The target is the mitochondrial glycine cleavage system H protein 2 from Pentapetalae.

Target sequence: MACRLFWASRVASHLRISVAQRGFSSVVLKDLKYADSHEWVKIDGNKATFGITDHAQDHLGDVVYVELPDVGHSVSQGKSFGAVESVKATSDINSPVSGKVVEVNEELTESPGLVNSSPYEQGWIIKVELSDAGEAEKLMDSDKYSKFCEEEDAKH

Starting minibinder sequence: SHMERRARRLRKVMEITLRQLIALARRNGKSTAEIRRRFAALLEDHGAFQARVPGMSPREADRALDEFRARLVALYEELLAKVQ

Here is the predicted structure of the unmutated complex.
């Protein structure tokens, strides 16, 4: 019962109910920062965890492949370090902050669909050690990101 | 190069999609012969394209990648409907 209601809209939807799908807004978490390329970042001290947003995964469709970097790879704010692929679309993953990759979510190799079902938890992509803590100030908070998504979707 | 990496990623998607359709067809008691034949043709054409990417302009390669993605989507939707 409880885990079936974890995503109340998902339990009720069976993914076949088009009216419910048209009425859904993407989830935006208040304690994260966001890039305009649709990545989220959670900063914890000198470390950051990245993924793609619920908005991004919904627009991609079912993810079948995630291109992951190696541990030790350096990432730079605004530069692509990997990709998320569905059958119908590709999305580069641009790093929201600069740093060095200290952890990669190896579960995405076997279970790329975690990006769809759990974009903010099990679907995280990399963790980095920050090289420039001030870069997070350039990112959007949840309110700005929600408005950005509404404006982007209104254009098409 | 960026376009070479995109081409490799698309090829991985094609290969994964093929495996998924074969698995679905087998689960539903359907033949896999058309799936294998149609994807072999797509993968052959993509392989020839992939060899040419280093000599293509980024704009030319980008357009070709979009066309290959469209072929993959159309093929997937058609074959999925047959094996469900």
């Amino acid at each position: 019962m409880a885990c079936r209601l974890f995503w109340a809209s998902r339990v009720a939807s069976h993914l076949r109910i088009s009216v419910a799908q048209r009425g859904f807004s993407s989830v935006v978490l208040k304690d994260l920062k966001y890039a305009d390329s649709h990545e989220w970042v959670k900063i914890d001290g000198n470390k950051a965890t990245f993924g793609i947003t619920d908005h991004a995964q919904d627009h991609l469709g079912d993810v079948v492949y995630v291109e992951l970097p190696d541990v030790g790879h350096s990432v730079s704010q605004g530069k692509s370090f990997g990709a998320v692929e569905s059958v119908k679309a590709t999305s580069d993953i641009n790093s929201p902050v600069s740093g060095k990759v200290v952890e990669v979510n190896e579960e995405l190799t076997e279970s790329p669909g975690l990006v769809n079902s759990s974009p903010y938890e099990q679907g995280w992509i990399i963790k980095v050690e920050l090289s420039d803590a001030g870069e997070a100030e350039k990112l959007m908070d949840s309110d700005k990101y929600s408005k950005f998504c509404e404006e982007e979707d209104a254009k098409h | 190069s960026h376009m070479e990496r995109r081409a490799r990623r698309l090829r991985k998607v094609m290969e994964i999609t093929l495996r998924q359709l074969i698995a679905l067809a087998r689960r539903n008691g359907k033949s896999t012969a058309e799936i294998r034949r149609r994807f072999a043709a797509l993968l052959e054409d993509h392989g020839a394209f992939q060899a040419r990417v280093p000599g293509m302009s980024p704009r030319e390669a980008d357009r070709a990648l979009d066309e290959f993605r469209a072929r993959l989507v159309a093929l997937y939707e058609e074959l999925l409907a047959k094996v469900q």

Every structure and change in binding described here is a computed prediction, not a measurement.

## Round 1: V73I

The starting design is the first template. V73I adds a carbon to its Val73, which rests against target Val87 and Lys88 from helix 3. The variant is expected to be a weaker binder and is set aside. Isoleucine reaches the same two loop residues, so the contacts alone don't explain the loss.

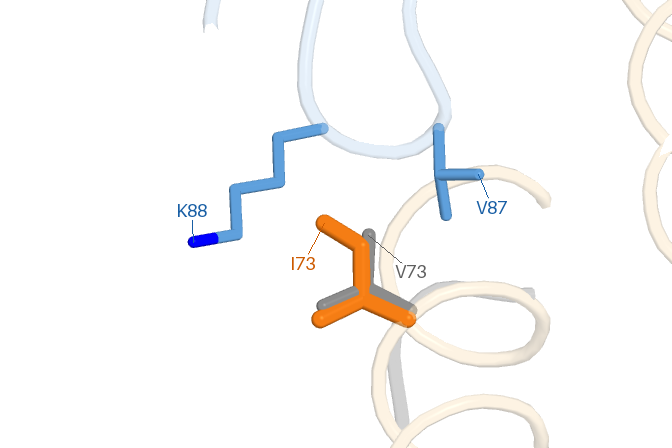
V73I, with the old side chain in gray, the new one in orange, and target Val87 and Lys88 in blue. Only one of the repeated predictions is pictured each time, with dashes for its possible hydrogen bonds; some don't hold up in repeat predictions, and the text doesn't count them.

## Round 2: V13Y

On binder helix 1, V13Y replaces a valine nestled against target Val64 and Glu85. A much weaker binder is expected, and the template stands. The complex can no longer be modelled reliably, probably because the ring is too bulky to fit against the target's strands.

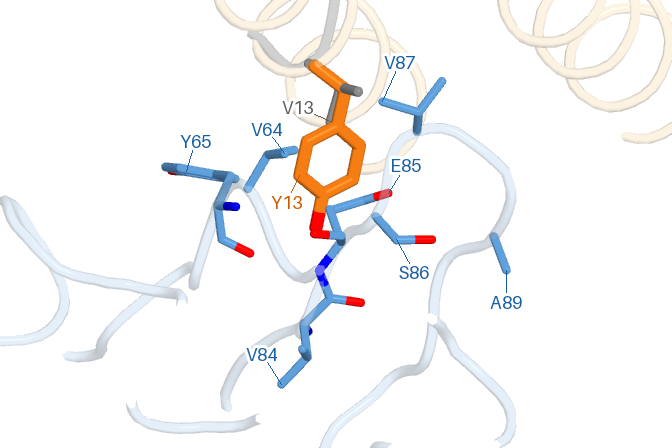
V13Y overlaid on the template's pose, near target residues including Val64, Tyr65 and Glu85.

## Round 3: R9Y

R9Y replaces a helix 1 arginine that lies across target Tyr65, Glu67, Ala83 and Glu85 and forms salt bridges with Glu67, Glu85 and Asp92. This design is expected to be a far weaker binder. No dependable arrangement emerges, and the likely cause is that neutral tyrosine cannot balance three clustered carboxylates.

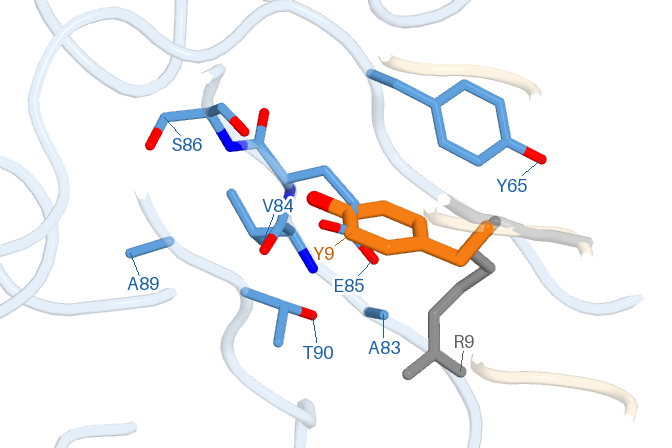
R9Y on the template's pose, with target residues including Tyr65, Ala83 and Glu85.

## Round 4: L72A

Binder Leu72, on helix 3, leans on target Val87, and L72A trims it to a methyl group. The expectation is a much weaker binder, whose placement on the target is uncertain. Alanine presumably falls short of the valine and buries less hydrophobic surface.

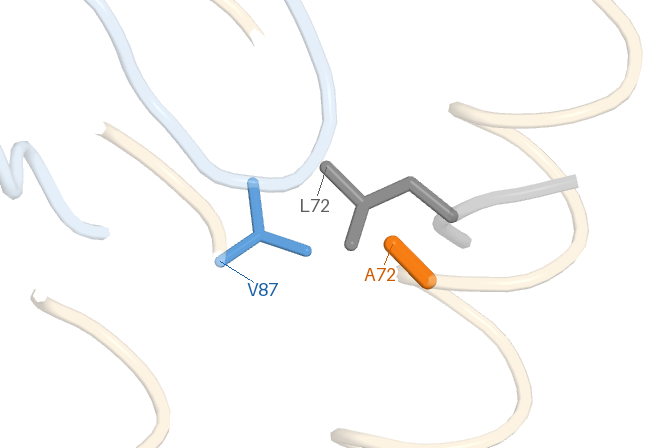
L72A beside target Val87.

## Round 5: I16E

I16E puts an acid on helix 1 where isoleucine covers target Val64 and Tyr65. The result is expected to be a weaker binder. Glutamate only grazes Val64, and binder Arg9 loses its contact with Tyr65. A charged group seems poorly suited to this largely nonpolar patch.

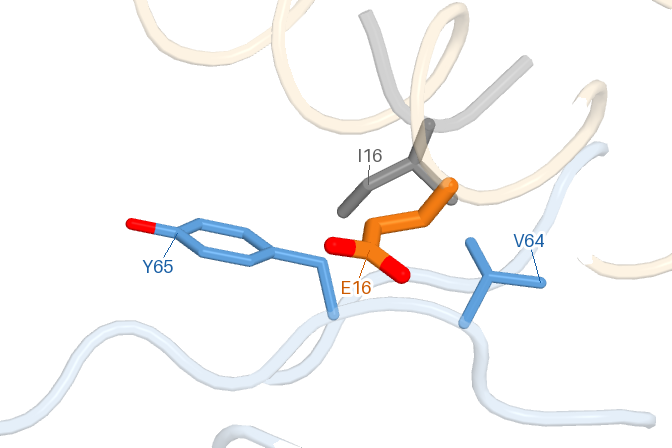
I16E facing target Val64 and Tyr65.

## Round 6: L72E

L72E exchanges the leucine against target Val87 for a charged residue of similar size. It is expected to make a far weaker binder, and the model cannot settle on a bound position. Taken with L72A, this suggests that the site needs both reach and hydrophobic character.

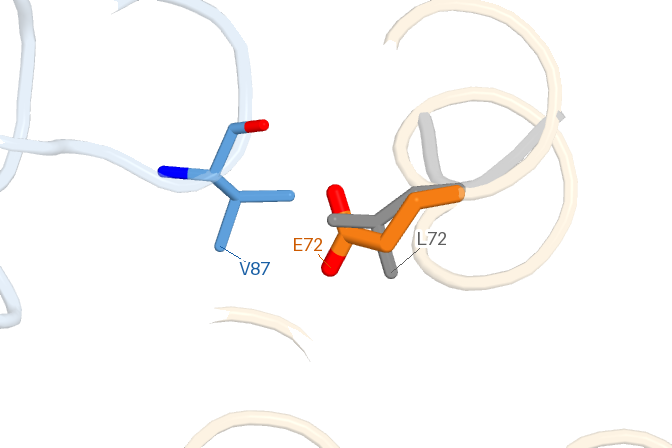
L72E superimposed on the template's pose, next to target Val87.

## Round 7: R5I

Arg5 on binder helix 1 only brushes target Glu67, and R5I makes it nonpolar. The variant is expected to be a much weaker binder, with no trustworthy docked structure. So light a contact hardly explains that, though attraction to the acidic patch may matter even at a distance.

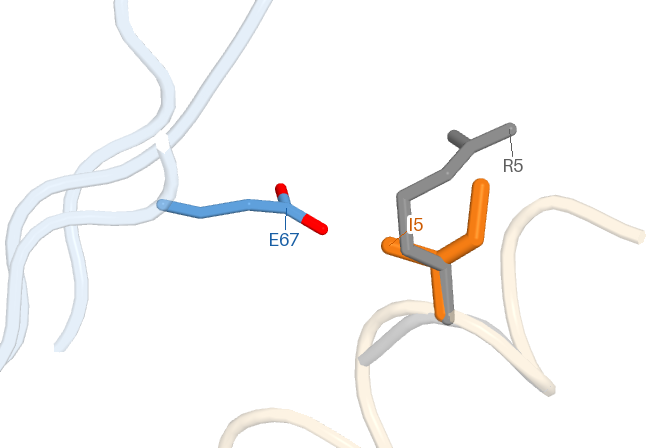
R5I laid onto the template's pose, near target Glu67.

## Round 8: R69Q

R69Q alters a helix 3 arginine that pairs with target Glu85, hydrogen-bonds to the backbone of Ser86 and Val87, and lies along Lys88 and Ala89. Here a far weaker binder is expected, and its contacts cannot be assigned with confidence. Shorter and uncharged, glutamine probably cannot hold the acid and the loop backbone together.

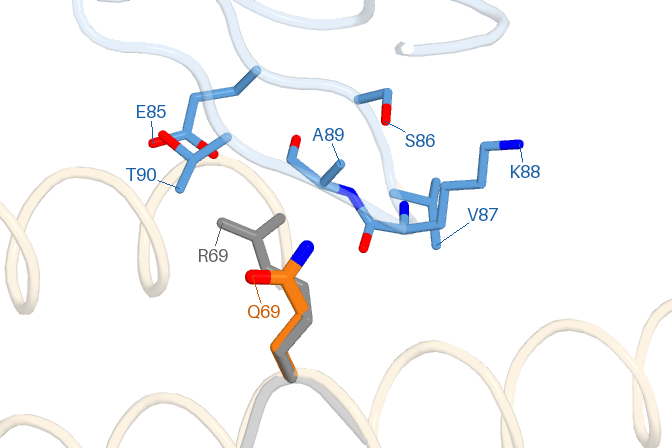
R69Q on the template's pose, alongside target Glu85 through Thr90.

## Round 9: H2Y

At the start of helix 1, H2Y replaces a histidine in glancing contact with target Asp92. This design is expected to be a stronger binder and becomes the template. Tyrosine both rests on Asp92 and hydrogen-bonds to it, apparently because its greater length brings a donor within reach.

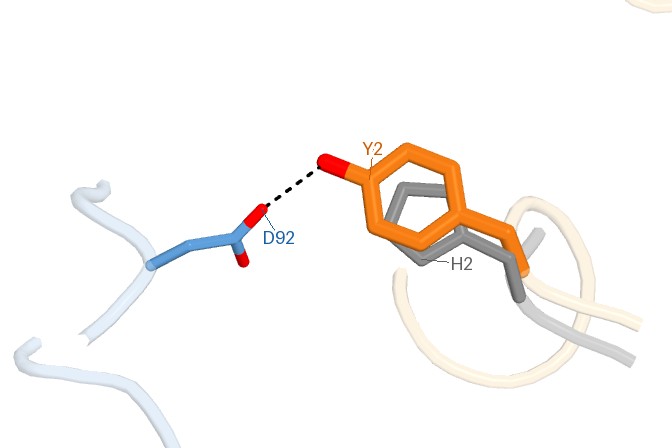
H2Y beside target Asp92.

## Round 10: Y76H

Binder Tyr76 meets target Val87 from helix 3, and Y76H gives it a smaller ring. A stronger binder is expected, so the replacement joins H2Y in the template. Histidine keeps the Val87 contact, while binder Arg5 now settles against target Glu67. The smaller ring may let the whole binder seat a little differently.

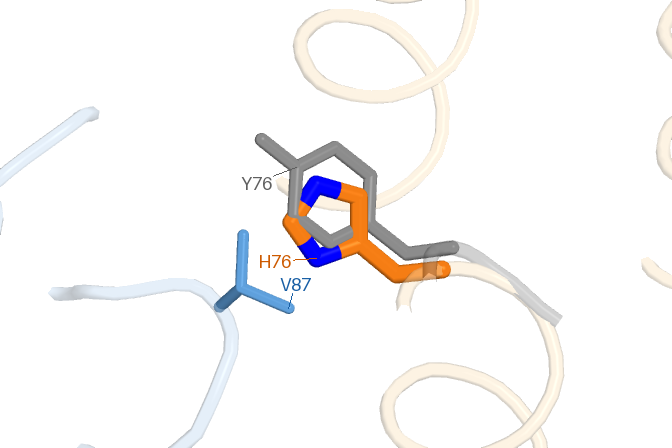
Y76H next to target Val87.

## Round 11: L18E

L18E introduces a charge at a helix 1 leucine that has no persistent contact with the target. The variant is expected to be a comparable binder and is not kept. Glutamate finds no partner either, and binder Arg5 loses its packing against target Glu67 at no evident cost.

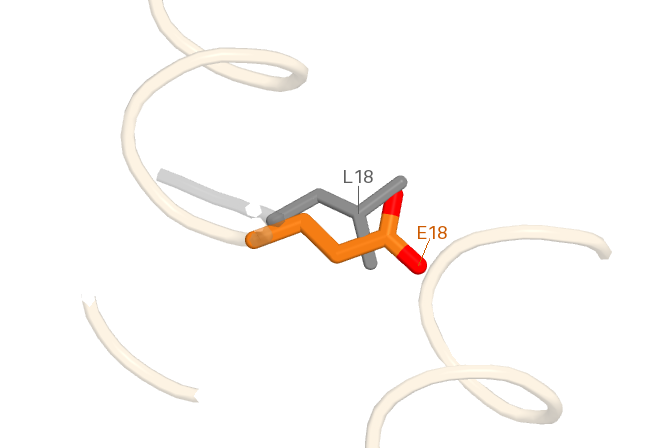
L18E, with no target residue near enough to draw.

## Round 12: E44A

On helix 2, E44A removes an acid that lies outside the interface. Predicted binding is essentially unchanged, and the template keeps Glu44. Alanine also stays clear of the target, and both residues suit a helix, which may account for the tolerance.

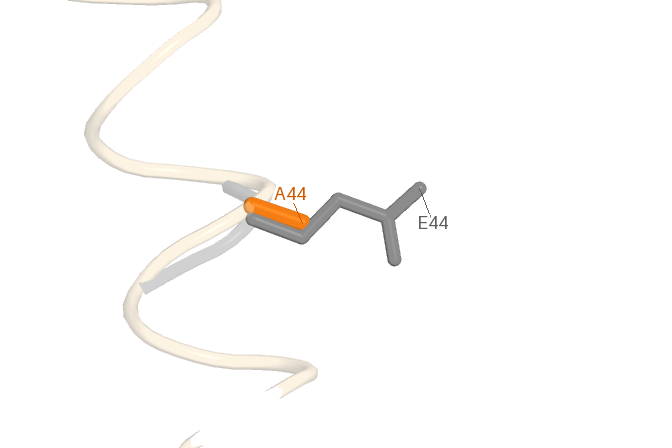
E44A, with no target residue in drawing range.

## Round 13: R5D

In the current template, Arg5 lies against target Glu67 and forms a salt bridge with it. Reversing its charge with R5D is expected to give a weaker binder. Aspartate makes no lasting target contact. Since isoleucine also fared poorly here, the missing arginine is a likelier common cause than repulsion alone.

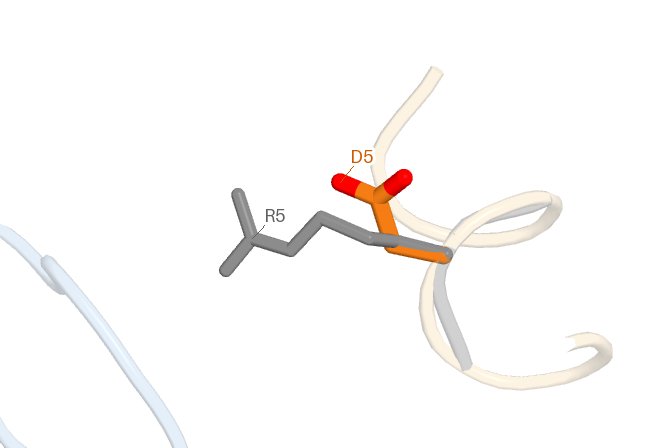
R5D, with the template laid onto the variant's pose and no target residue close enough to show.

## Round 14: K12S

K12S shortens a helix 1 lysine that runs against target Tyr65. The design is expected to be a much weaker binder. Serine still touches Tyr65, but binder Tyr2 and Arg5 lose their packing against target Asp92 and Glu67, respectively. Lysine's length or charge may help position the entire helix.

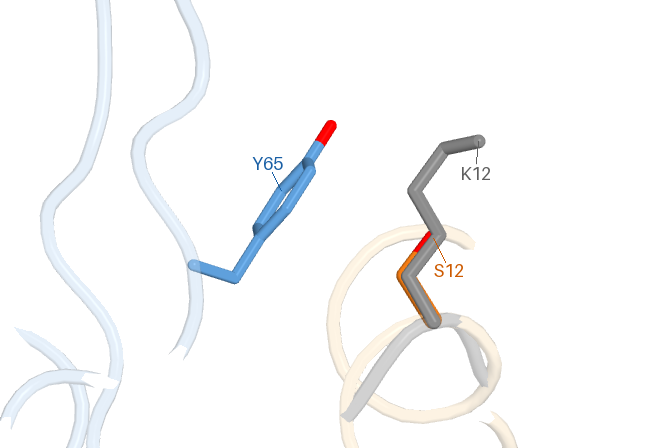
K12S facing target Tyr65.

## Round 15: E4R

Binder Glu4, on helix 1, has no regular partner on the target, and E4R makes it positive. What results is expected to be a weaker binder. The new arginine doesn't engage the target, and neighbouring Arg5 stops packing against target Glu67. Another positive charge may unsettle this arginine-rich stretch, as the same contact was lost harmlessly with L18E.

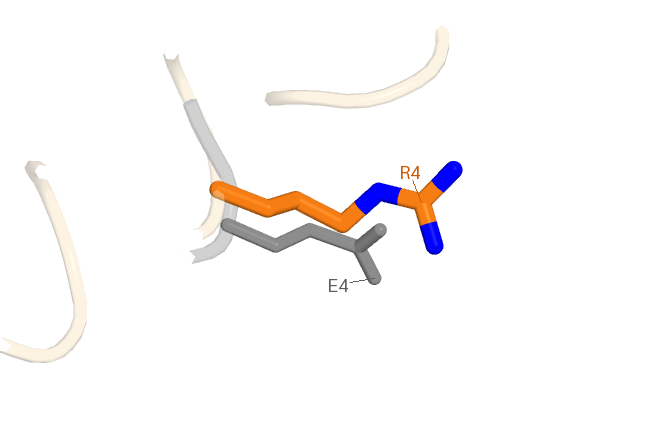
E4R, with no target residue close enough to appear.

## Round 16: Y2I

Y2I replaces the tyrosine that touches and hydrogen-bonds to target Asp92. A far weaker binder is expected, so the template retains Tyr2. Isoleucine holds no stable contact, plausibly because it is shorter and has no side-chain donor for the carboxylate.

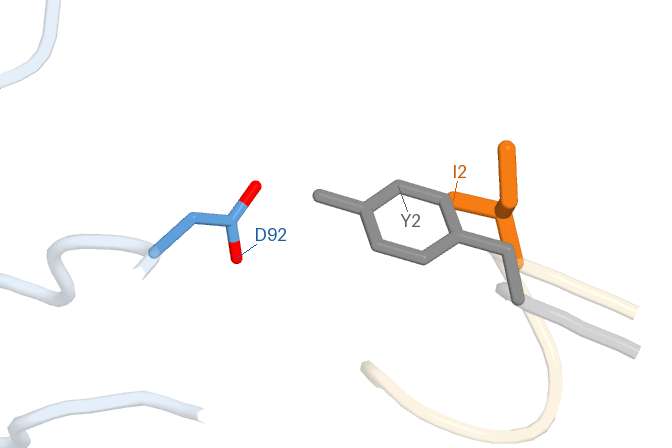
Y2I near target Asp92.

## Round 17: K12H

K12H puts a ring in place of the lysine lying against target Tyr65. The variant is expected to be a much weaker binder and is dropped. Histidine maintains that contact, but binder Arg9 loses its packing with target Glu67 and its salt bridge to Glu85. As with serine, touching Tyr65 seems insufficient without a long, positive side chain.

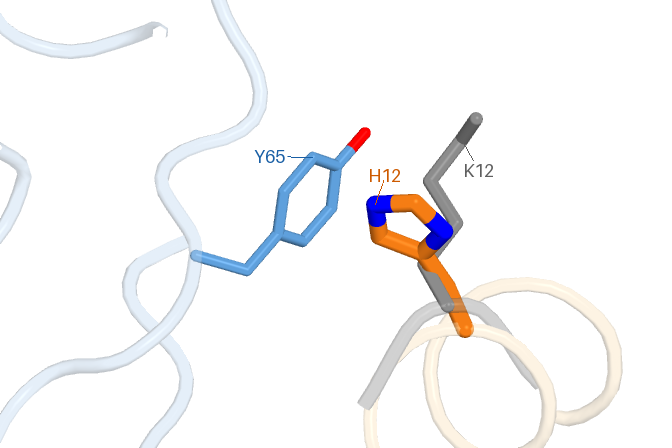
K12H beside target Tyr65.

## What this target wants

The best design carries H2Y and Y76H. Its interface is confidently modelled, and it is expected to be a much stronger binder than the start.

Final sequence: SYMERRARRLRKVMEITLRQLIALARRNGKSTAEIRRRFAALLEDHGAFQARVPGMSPREADRALDEFRARLVALHEELLAKVQ

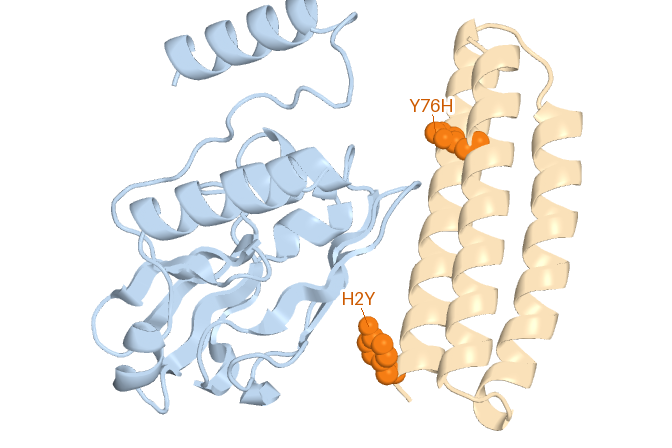
The final complex, with the target pale blue, the binder pale orange, and the H2Y and Y76H side chains as orange spheres.

Along binder helix 1, the predictions favor long, positive side chains facing the target's strands: Arg9 for Glu67, Glu85 and Asp92, Arg5 for Glu67, and Lys12 against Tyr65. They also favor a far-reaching hydrogen-bond donor, Tyr2, for target Asp92, and compact nonpolar residues, Val13 and Ile16, over target Val64.

On helix 3, they favor Arg69 to tie target Glu85 to the adjoining loop backbone, with binder Leu72, Val73 and His76 gathered around target Val87. Size appears to matter here, with leucine preferred to alanine at 72, valine to isoleucine at 73, and histidine to tyrosine at 76.

The predictions argue against acids at the hydrophobic contacts, a bulky ring at binder position 13, and giving up the interface arginines or Lys12. Positive charge seems useful only where it has a partner, since adding it at position 4 lowers predicted binding. The replacements tried away from the interface, at 18 and 44, make little difference.